Side-chain changes in a nanobody against a Chloroflexota protein

The target was the NADH:ubiquinone oxidoreductase 30kDa subunit domain-containing protein from Chloroflexota.

Target sequence: MSATEEILQNAEDLLQPYAQSLTRPETTRLDVYLQRENLLAAVKALVDARWGYLSTITGIDRPAPAAEDDQTQPEGEIEVLYSFCSGAAVVSLRVRVPYSNAVLPSICPLIPSATLGERELMEMFGVKVEGTPDTSRLILADSWPEGVYPLRKSFVPPVRVSGEAEGG

Starting nanobody, numbered sequentially rather than by an antibody scheme: EVQLVESGGGLVQAGGSLRLSCAASGFTFRRYEMGWYRQAPGKQRVVVASIFVNGSTEYPDSVKGRFTISRDNAKNTVYLQMNSLKPEDTAVYYCAKLDYDRYGLPDHWGQGTQVTVSS

A model of the two together, with the target as the first chain:
């Protein structure tokens, strides 16, 4: 067993009590899917064990798939990845929240440096991060329209009023 | 190759019980959420139970308190205990392996097992 595999197996053992599902997408990676209610406990398990460090918080917009004729279509979701690194090993905690209730708890009480990633998540995807210490805008101008999230796949840039001729 | 094989279906009187089994192979069973779905004639296939890797379970209100999903990772088997059965529980029951990249929807199904509840 390689040193990286031992590090990954340690994380898998720590995180299994909180997991909805797990995958090994590559030899250096572990993905742990969990419900939002288990996020803080999973982060605490890694922090208490001193398993690596938080590298990134990444949002992904996952619109509902195209409807099939005989099936009810699920609601679209925002997926949030909390990626931790230890040596070559990467562990991502993956949490999904539906558009109608896009809410996550802040992990800042456990990892204070998460504040910037949480602000970006709120600003770019419109996820409410409850208990985050700073909700002010990080990237977008103060004049940016409220409720318009540029990294959602539904985003359509504003059309400039004065410039467009139809024929070309 | 992922394979899911259901068994344990049959005819039962209202108020009775059945236990369904699903034998799984072709994947690392202990890592995946599993579920039971059912389909009555002319209806959509709908979830009736799911079980997470951590052992937590979810049920729709229509079966909550009557149905119990469980898993045995040593035997790669998921079960559905169905109690207090009603005629409206009549359906084909399917075991499912869930895929989180498809919004937690099933990516593999068994062949199904018929459950018929007579009044």
């Amino acid at each position: 067993m390689s040193a990286t595999e031992e590090i990954l197996q340690n994380a898998e053992d720590l995180l299994q009590p909180y997991a909805q599902s797990l995958t090994r997408p590559e030899t250096t990676r572990l993905d742990v899917y969990l419900q939002r209610e288990n996020l803080l406990a999973a982060v605490k398990a890694l922090v208490d064990a001193r398993w690596g460090y938080l590298s990134t918080i990444t949002g992904i917009d996952r619109p509902a798939p195209a409807a099939e004729d005989d099936q009810t279509q699920p609601e679209g979701e925002i997926e949030v990845l909390y990626s931790f690194c230890s040596g070559a090993a990467v562990v991502s905690l993956r949490v999904r929240v539906p558009y109608s209730n896009a809410v996550l708890p802040s992990i800042c009480p456990l990892i204070p440096s998460a504040t910037l990633g949480e602000r970006e998540l709120m600003e770019m995807f419109g996820v409410k991060v409850e208990g985050t210490p700073d909700t002010s805008r990080l990237i977008l101008a103060d004049s940016w329209p409220e409720g318009v999230y540029p990294l959602r796949k539904s985003f359509v840039p504003p059309v400039r009023v004065s410039g467009e001729a139809e024929g070309g | 190759e992922v394979q899911l094989v259901e068994s344990g279906g049959g005819l039962v009187q209202a108020g009775g019980s059945l236990r369904l089994s699903c034998a799984a192979s072709g994947f690392t069973f202990r890592r995946y959420e599993m579920g039971w779905y059912r389909q009555a004639p002319g209806k959509q296939r709908v979830v009736v139970a799911s079980i997470f890797v951590n052992g937590s379970t979810e049920y729709p209100d229509s079966v909550k308190g009557r149905f119990t999903i469980s898993r045995d990772n040593a035997k790669n088997t998921v079960y559905l205990q169905m109690n207090s059965l009603k005629p409206e529980d009549t359906a084909v029951y399917y075991c499912a392996k869930l895929d989180y990249d498809r919004y937690g929807l099933p990516d593999h199904w068994g062949q199904g097992t018929q459950v018929t509840v007579s009044s």

Every structure and every shift in binding described here was computed, and none was measured.

The first mutant carried F52D, in CDR2 of the binder, where the phenylalanine had rested against target Q20 and Q35. It was a poorer predicted binder than the starting design, which remained the current lead. The calculation could not place the mutant reliably, so its contacts were unknown. A negative charge may have been costly here, since a carboxylate gives up water reluctantly.

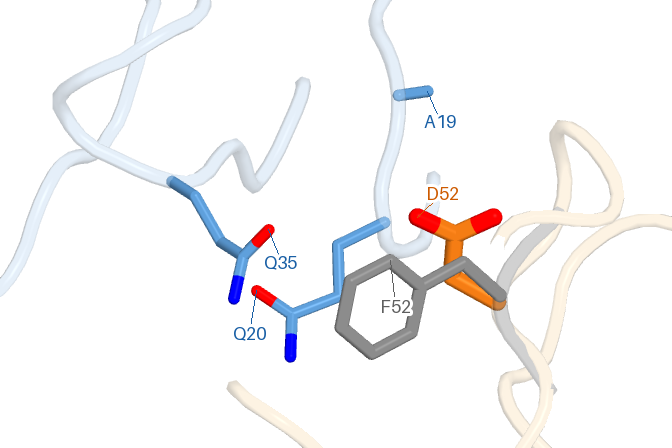
F52D overlaid on the starting pose, with the old side chain in gray, the new one in orange and target A19, Q20 and Q35 in blue. Dashes in these pictures mark polar contacts in a single prediction; some don't hold up in repeat predictions, and the text doesn't count them.

Y100M changed a CDR3 tyrosine that had hydrogen-bonded to target Q20, lain against Q20, S21 and Y33, and used its backbone to bond to target R96. The calculation strongly favored this mutant, and it became the current lead. Methionine kept the backbone bond and fitted against target Q20, Y33 and R96. Elsewhere, binder N54 gained contact with target Y18, while binder R31 lost a backbone bond to target S21 and binder Y103 lost contact with target A64. A flexible, nonpolar chain probably suited the space better than a rigid ring.

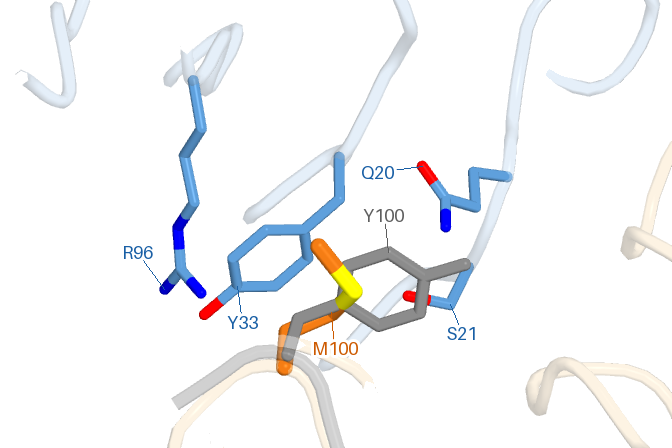
Y100M beside target Q20, S21, Y33 and R96.

In CDR1, R31N replaced an arginine that had formed a salt bridge with target E12 and held target L22 through both packing and a backbone hydrogen bond, while lying near the positive charge of target R24. The result was a much poorer predicted binder than the current lead. No dependable bound structure emerged. Asparagine may have been too short and polar to cover that surface.

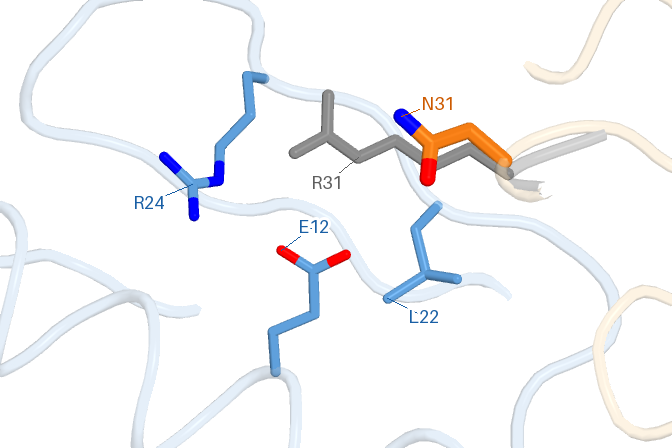
R31N superimposed on the earlier pose, with target E12, L22 and R24.

N54Y altered a CDR2 asparagine that had nestled against the target loop of P17, Y18 and A19, bonding backbone to backbone with A19. This change was strongly disfavored by the calculation. The mutant's position on the target was uncertain, and a plausible reading is that the ring was too bulky for such a close approach.

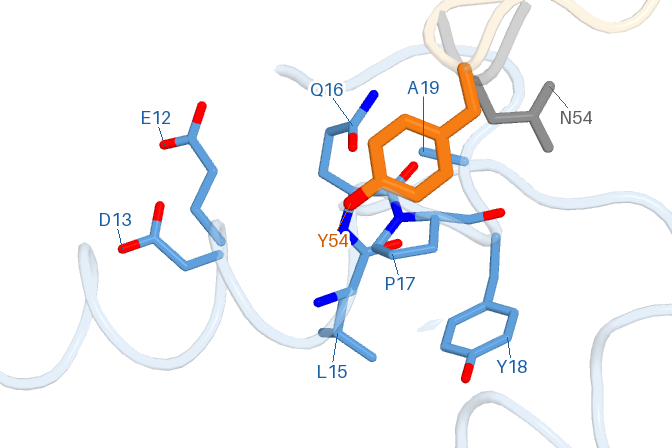
N54Y laid onto the earlier pose, among target E12, D13, L15, Q16, P17, Y18 and A19.

E33A shortened a CDR1 glutamate that had touched and hydrogen-bonded to target Q20. The mutant was a better predicted binder and became the current lead, now carrying Y100M and E33A. Alanine only grazed target Q20 and S21, but binder D101 gained a salt bridge with target R62, along with packing and a hydrogen bond to target Y33. Binder F52 lost contact with target Q35, and binder M100 stopped packing against target R96. The glutamate's hydrogen bond may not have repaid the cost of fitting a charged group there.

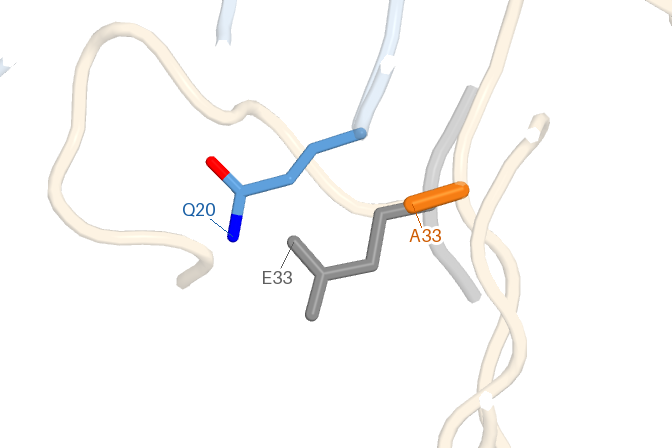
E33A next to target Q20.

D101V changed that CDR3 aspartate. Besides its contacts with target Y33, it had formed salt bridges with target R62, R94 and R96 and a backbone bond to R96, close to the like charge of target E79. The calculation disfavored the mutant relative to the current lead. Valine retained only the backbone bond, which suggested that its short, nonpolar side chain offered nothing in place of the lost contacts.

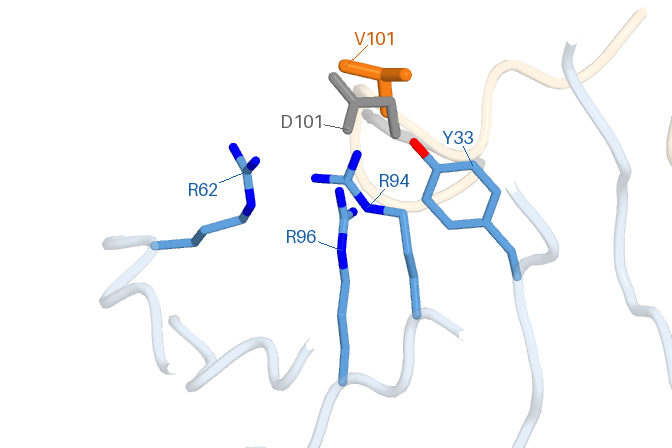
D101V with target Y33, R62, R94 and R96.

V53L lengthened a CDR2 valine that had sat among target Q16, A19, Q20, S21 and L22, with its backbone bonded to Q16 and Q20. Leucine made for a far poorer predicted binder. It still touched target A19 through L22 and made backbone bonds with A19 and Q20, but both links to Q16 were gone. The extra carbon and different branching probably disturbed a snug fit.

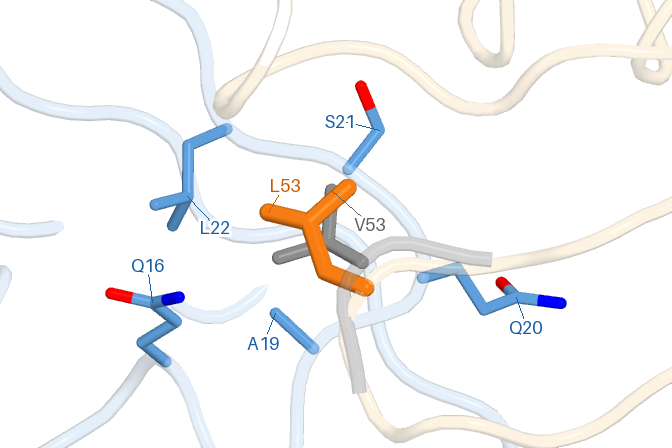
V53L among target Q16, A19, Q20, S21 and L22.

A33S added a hydroxyl to the binder's CDR1 alanine, which had only brushed target Q20 and S21. This mutant was disfavored, and the current lead kept alanine. Serine did form a hydrogen bond to the backbone of target Q20. Both polar residues tried here thus made a hydrogen bond yet ranked below alanine, perhaps because shedding water cost more than the bond returned.

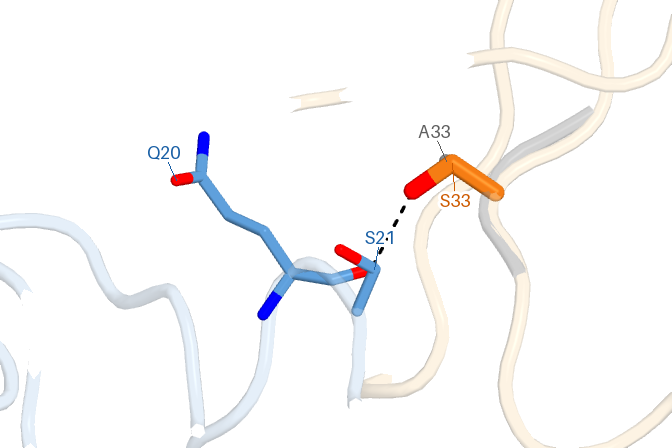
A33S beside target Q20 and S21.

L105D placed an acid in CDR3 where leucine had leaned on target D70. Predicted binding was essentially unchanged, and the current lead was retained. Aspartate made no persistent contact with the target, so the leucine's contact with that loop had probably contributed little.

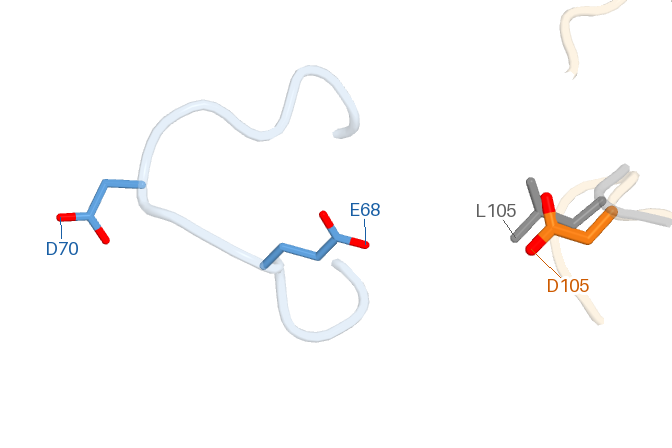
L105D with target E68 and D70.

V53Q put a polar amide in place of the binder valine that touched target Q16 and the stretch from A19 to L22. The calculation disfavored it heavily. It yielded no trustworthy arrangement of the complex, but glutamine was plausibly too long, and too polar, for the space valine had filled.

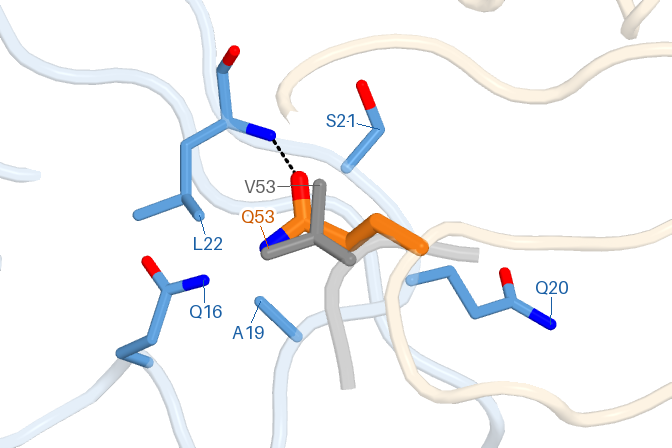
V53Q overlaid on the earlier pose, with target Q16, A19, Q20, S21 and L22.

V53H set an imidazole ring at the same binder position, again replacing the valine between target Q16 and L22. This was a much poorer predicted binder than the current lead, and it could not be placed with confidence. All three replacements were larger than valine and lacked its branch at the beta carbon, which pointed to shape more than polarity as the constraint.

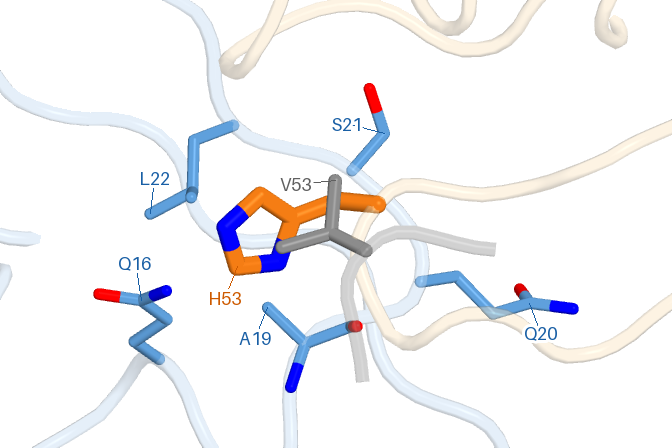
V53H superimposed on the earlier pose, with target Q16, A19, Q20, S21 and L22.

Y32N exchanged a CDR1 tyrosine that had made only glancing contact with target S21, L22 and T23. The calculation favored the change, which joined Y100M and E33A in the current lead. Asparagine merely skimmed target S21, and the contacts did not explain the gain.

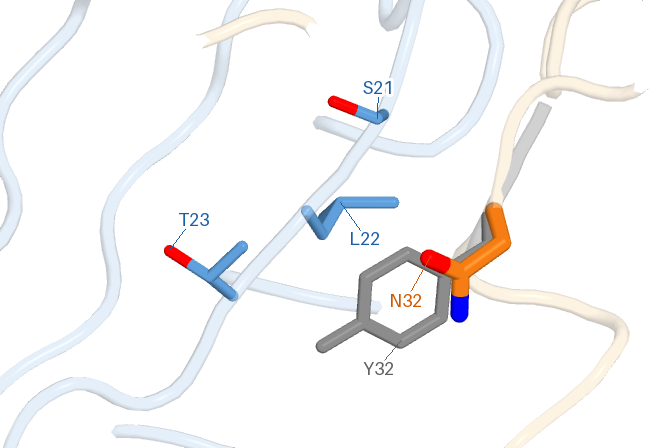
Y32N near target S21, L22 and T23.

D101K reversed the charge of the CDR3 aspartate. In the current lead it had formed salt bridges with target R94 and R96, bonded to R96 through its backbone, and both touched and hydrogen-bonded to target Y33. The mutant was about as good a predicted binder, and aspartate was kept. Lysine retained only the packing against target Y33. Since valine had lost that contact and fared worse, touching Y33 or keeping a polar side chain may have mattered more than the salt bridges. The nearby target E79 might also have eased the arrival of a positive charge.

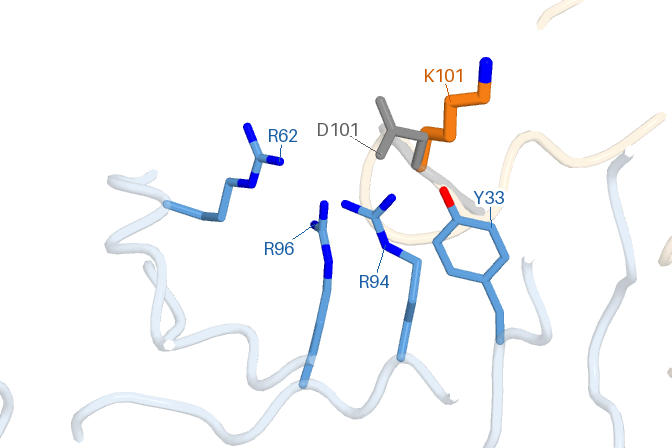
D101K with target Y33, R62, R94 and R96.

Y103W enlarged a CDR3 tyrosine that had hydrogen-bonded to the backbone of target R62 and P63 and rested on target P65, P74 and E77. The calculation showed no clear preference, so the current lead stood. Tryptophan lay against target R62, P65, P74 and E77 and bonded to E77 and the backbone of E75, while binder D101 gained a backbone bond to target R62. One set of contacts apparently replaced another of similar worth.

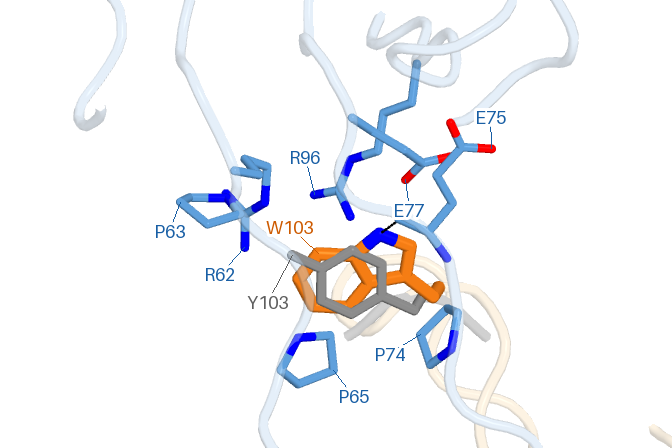
Y103W among target R62, P63, P65, P74, E75, E77 and R96.

N54L swapped the CDR2 amide for a nonpolar side chain of similar shape. The asparagine had lain along target P17, Y18 and A19, with hydrogen bonds to the backbone of Y18 and A19. The mutant was a far poorer predicted binder, with no reliable placement on the target. Neither leucine nor the earlier tyrosine was tolerated, which suggested that this loop called for a small polar group able to bond to its backbone.

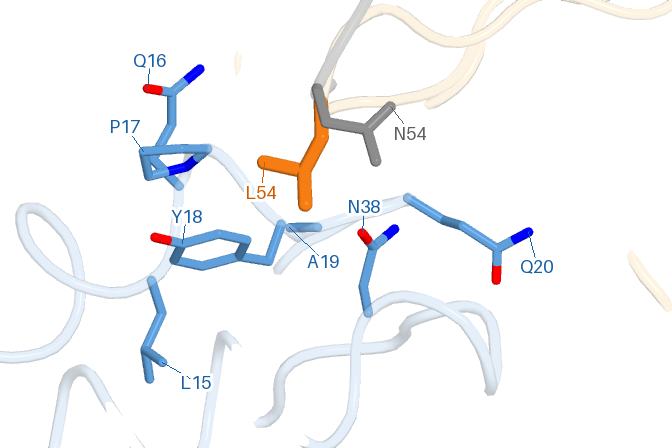
N54L laid onto the earlier pose, with target L15, Q16, P17, Y18, A19, Q20 and N38.

R31F put an aromatic ring in place of the CDR1 arginine that paired with target E12, held target L22 and sat near target R24. It was neither favored nor disfavored, and the change was not carried forward. Phenylalanine kept the backbone bond with target L22 and spread over E12, L22, T23, R24 and L30, while binder Y103 lost its bond to target P63. Broader packing and relief from charge repulsion may have offset the missing salt bridge, whereas the smaller asparagine probably could not supply such packing.

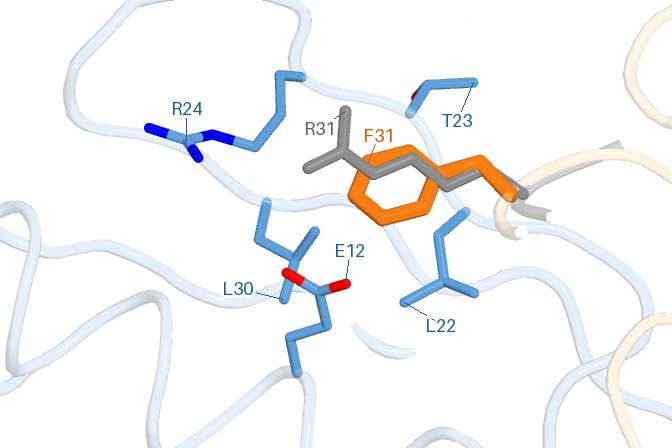
R31F beside target E12, L22, T23, R24 and L30.

F52N replaced the CDR2 phenylalanine, which in the current lead touched only target Q20. The two designs were comparable predicted binders, and phenylalanine stayed. Asparagine also rested against target Q20, and binder N54 gained a hydrogen bond to the backbone of target A19. The ring therefore seemed dispensable, and the earlier result with aspartate may have reflected charge, although that change had been made in a different background.

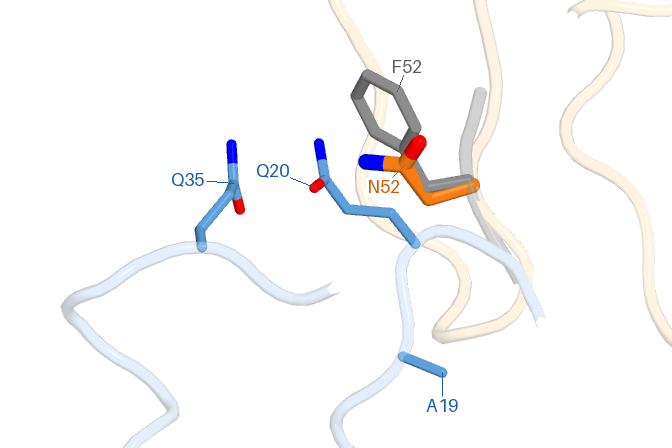
F52N with target A19, Q20 and Q35.

The best design overall combined Y32N, E33A and Y100M. It was a far better predicted binder than the start, and its interface was modelled with confidence.

Final sequence: EVQLVESGGGLVQAGGSLRLSCAASGFTFRRNAMGWYRQAPGKQRVVVASIFVNGSTEYPDSVKGRFTISRDNAKNTVYLQMNSLKPEDTAVYYCAKLDMDRYGLPDHWGQGTQVTVSS

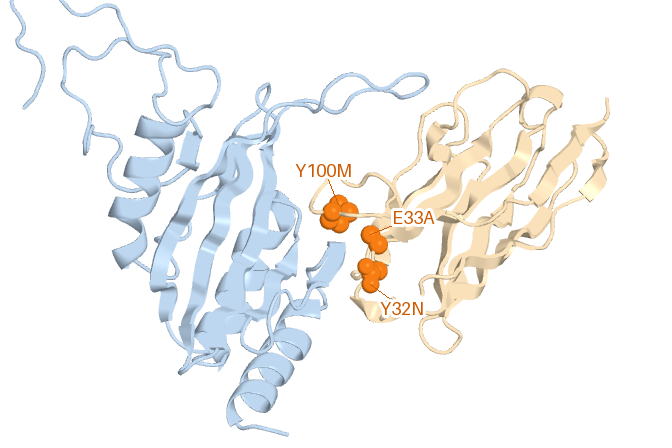
The whole final complex, with the target in pale blue, the binder in pale orange and the side chains changed by Y32N, E33A and Y100M as orange spheres.

Taken together, the predictions favored a binder that held the target stretch from Q16 to L22 through close packing and backbone hydrogen bonds. Binder positions 53 and 54 were the least forgiving, with a compact valine preferred at 53 and a small, hydrogen-bonding asparagine at 54. Position 31 did best with a side chain large enough to lie on target L22, either arginine or phenylalanine. Nearby, the calculation preferred alanine at binder position 33 and asparagine over tyrosine at 32, and it accepted either of two neutral residues, phenylalanine or asparagine, at 52.

In CDR3, the predictions strongly favored methionine over tyrosine at position 100, against target Q20 and Y33. Binder position 101 accepted aspartate or lysine, both of which touched target Y33, and position 103 accepted tyrosine or tryptophan against target P65, P74 and E77. The leucine at binder position 105 appeared to matter little.

The changes to avoid, by these predictions, were larger side chains at binder position 53, bulky or nonpolar ones at 54, a short polar one at 31, glutamate or serine at 33, aspartate at 52 and valine at 101. On this surface, a side chain's fit generally seemed a better guide to predicted binding than the gain or loss of a hydrogen bond or salt bridge.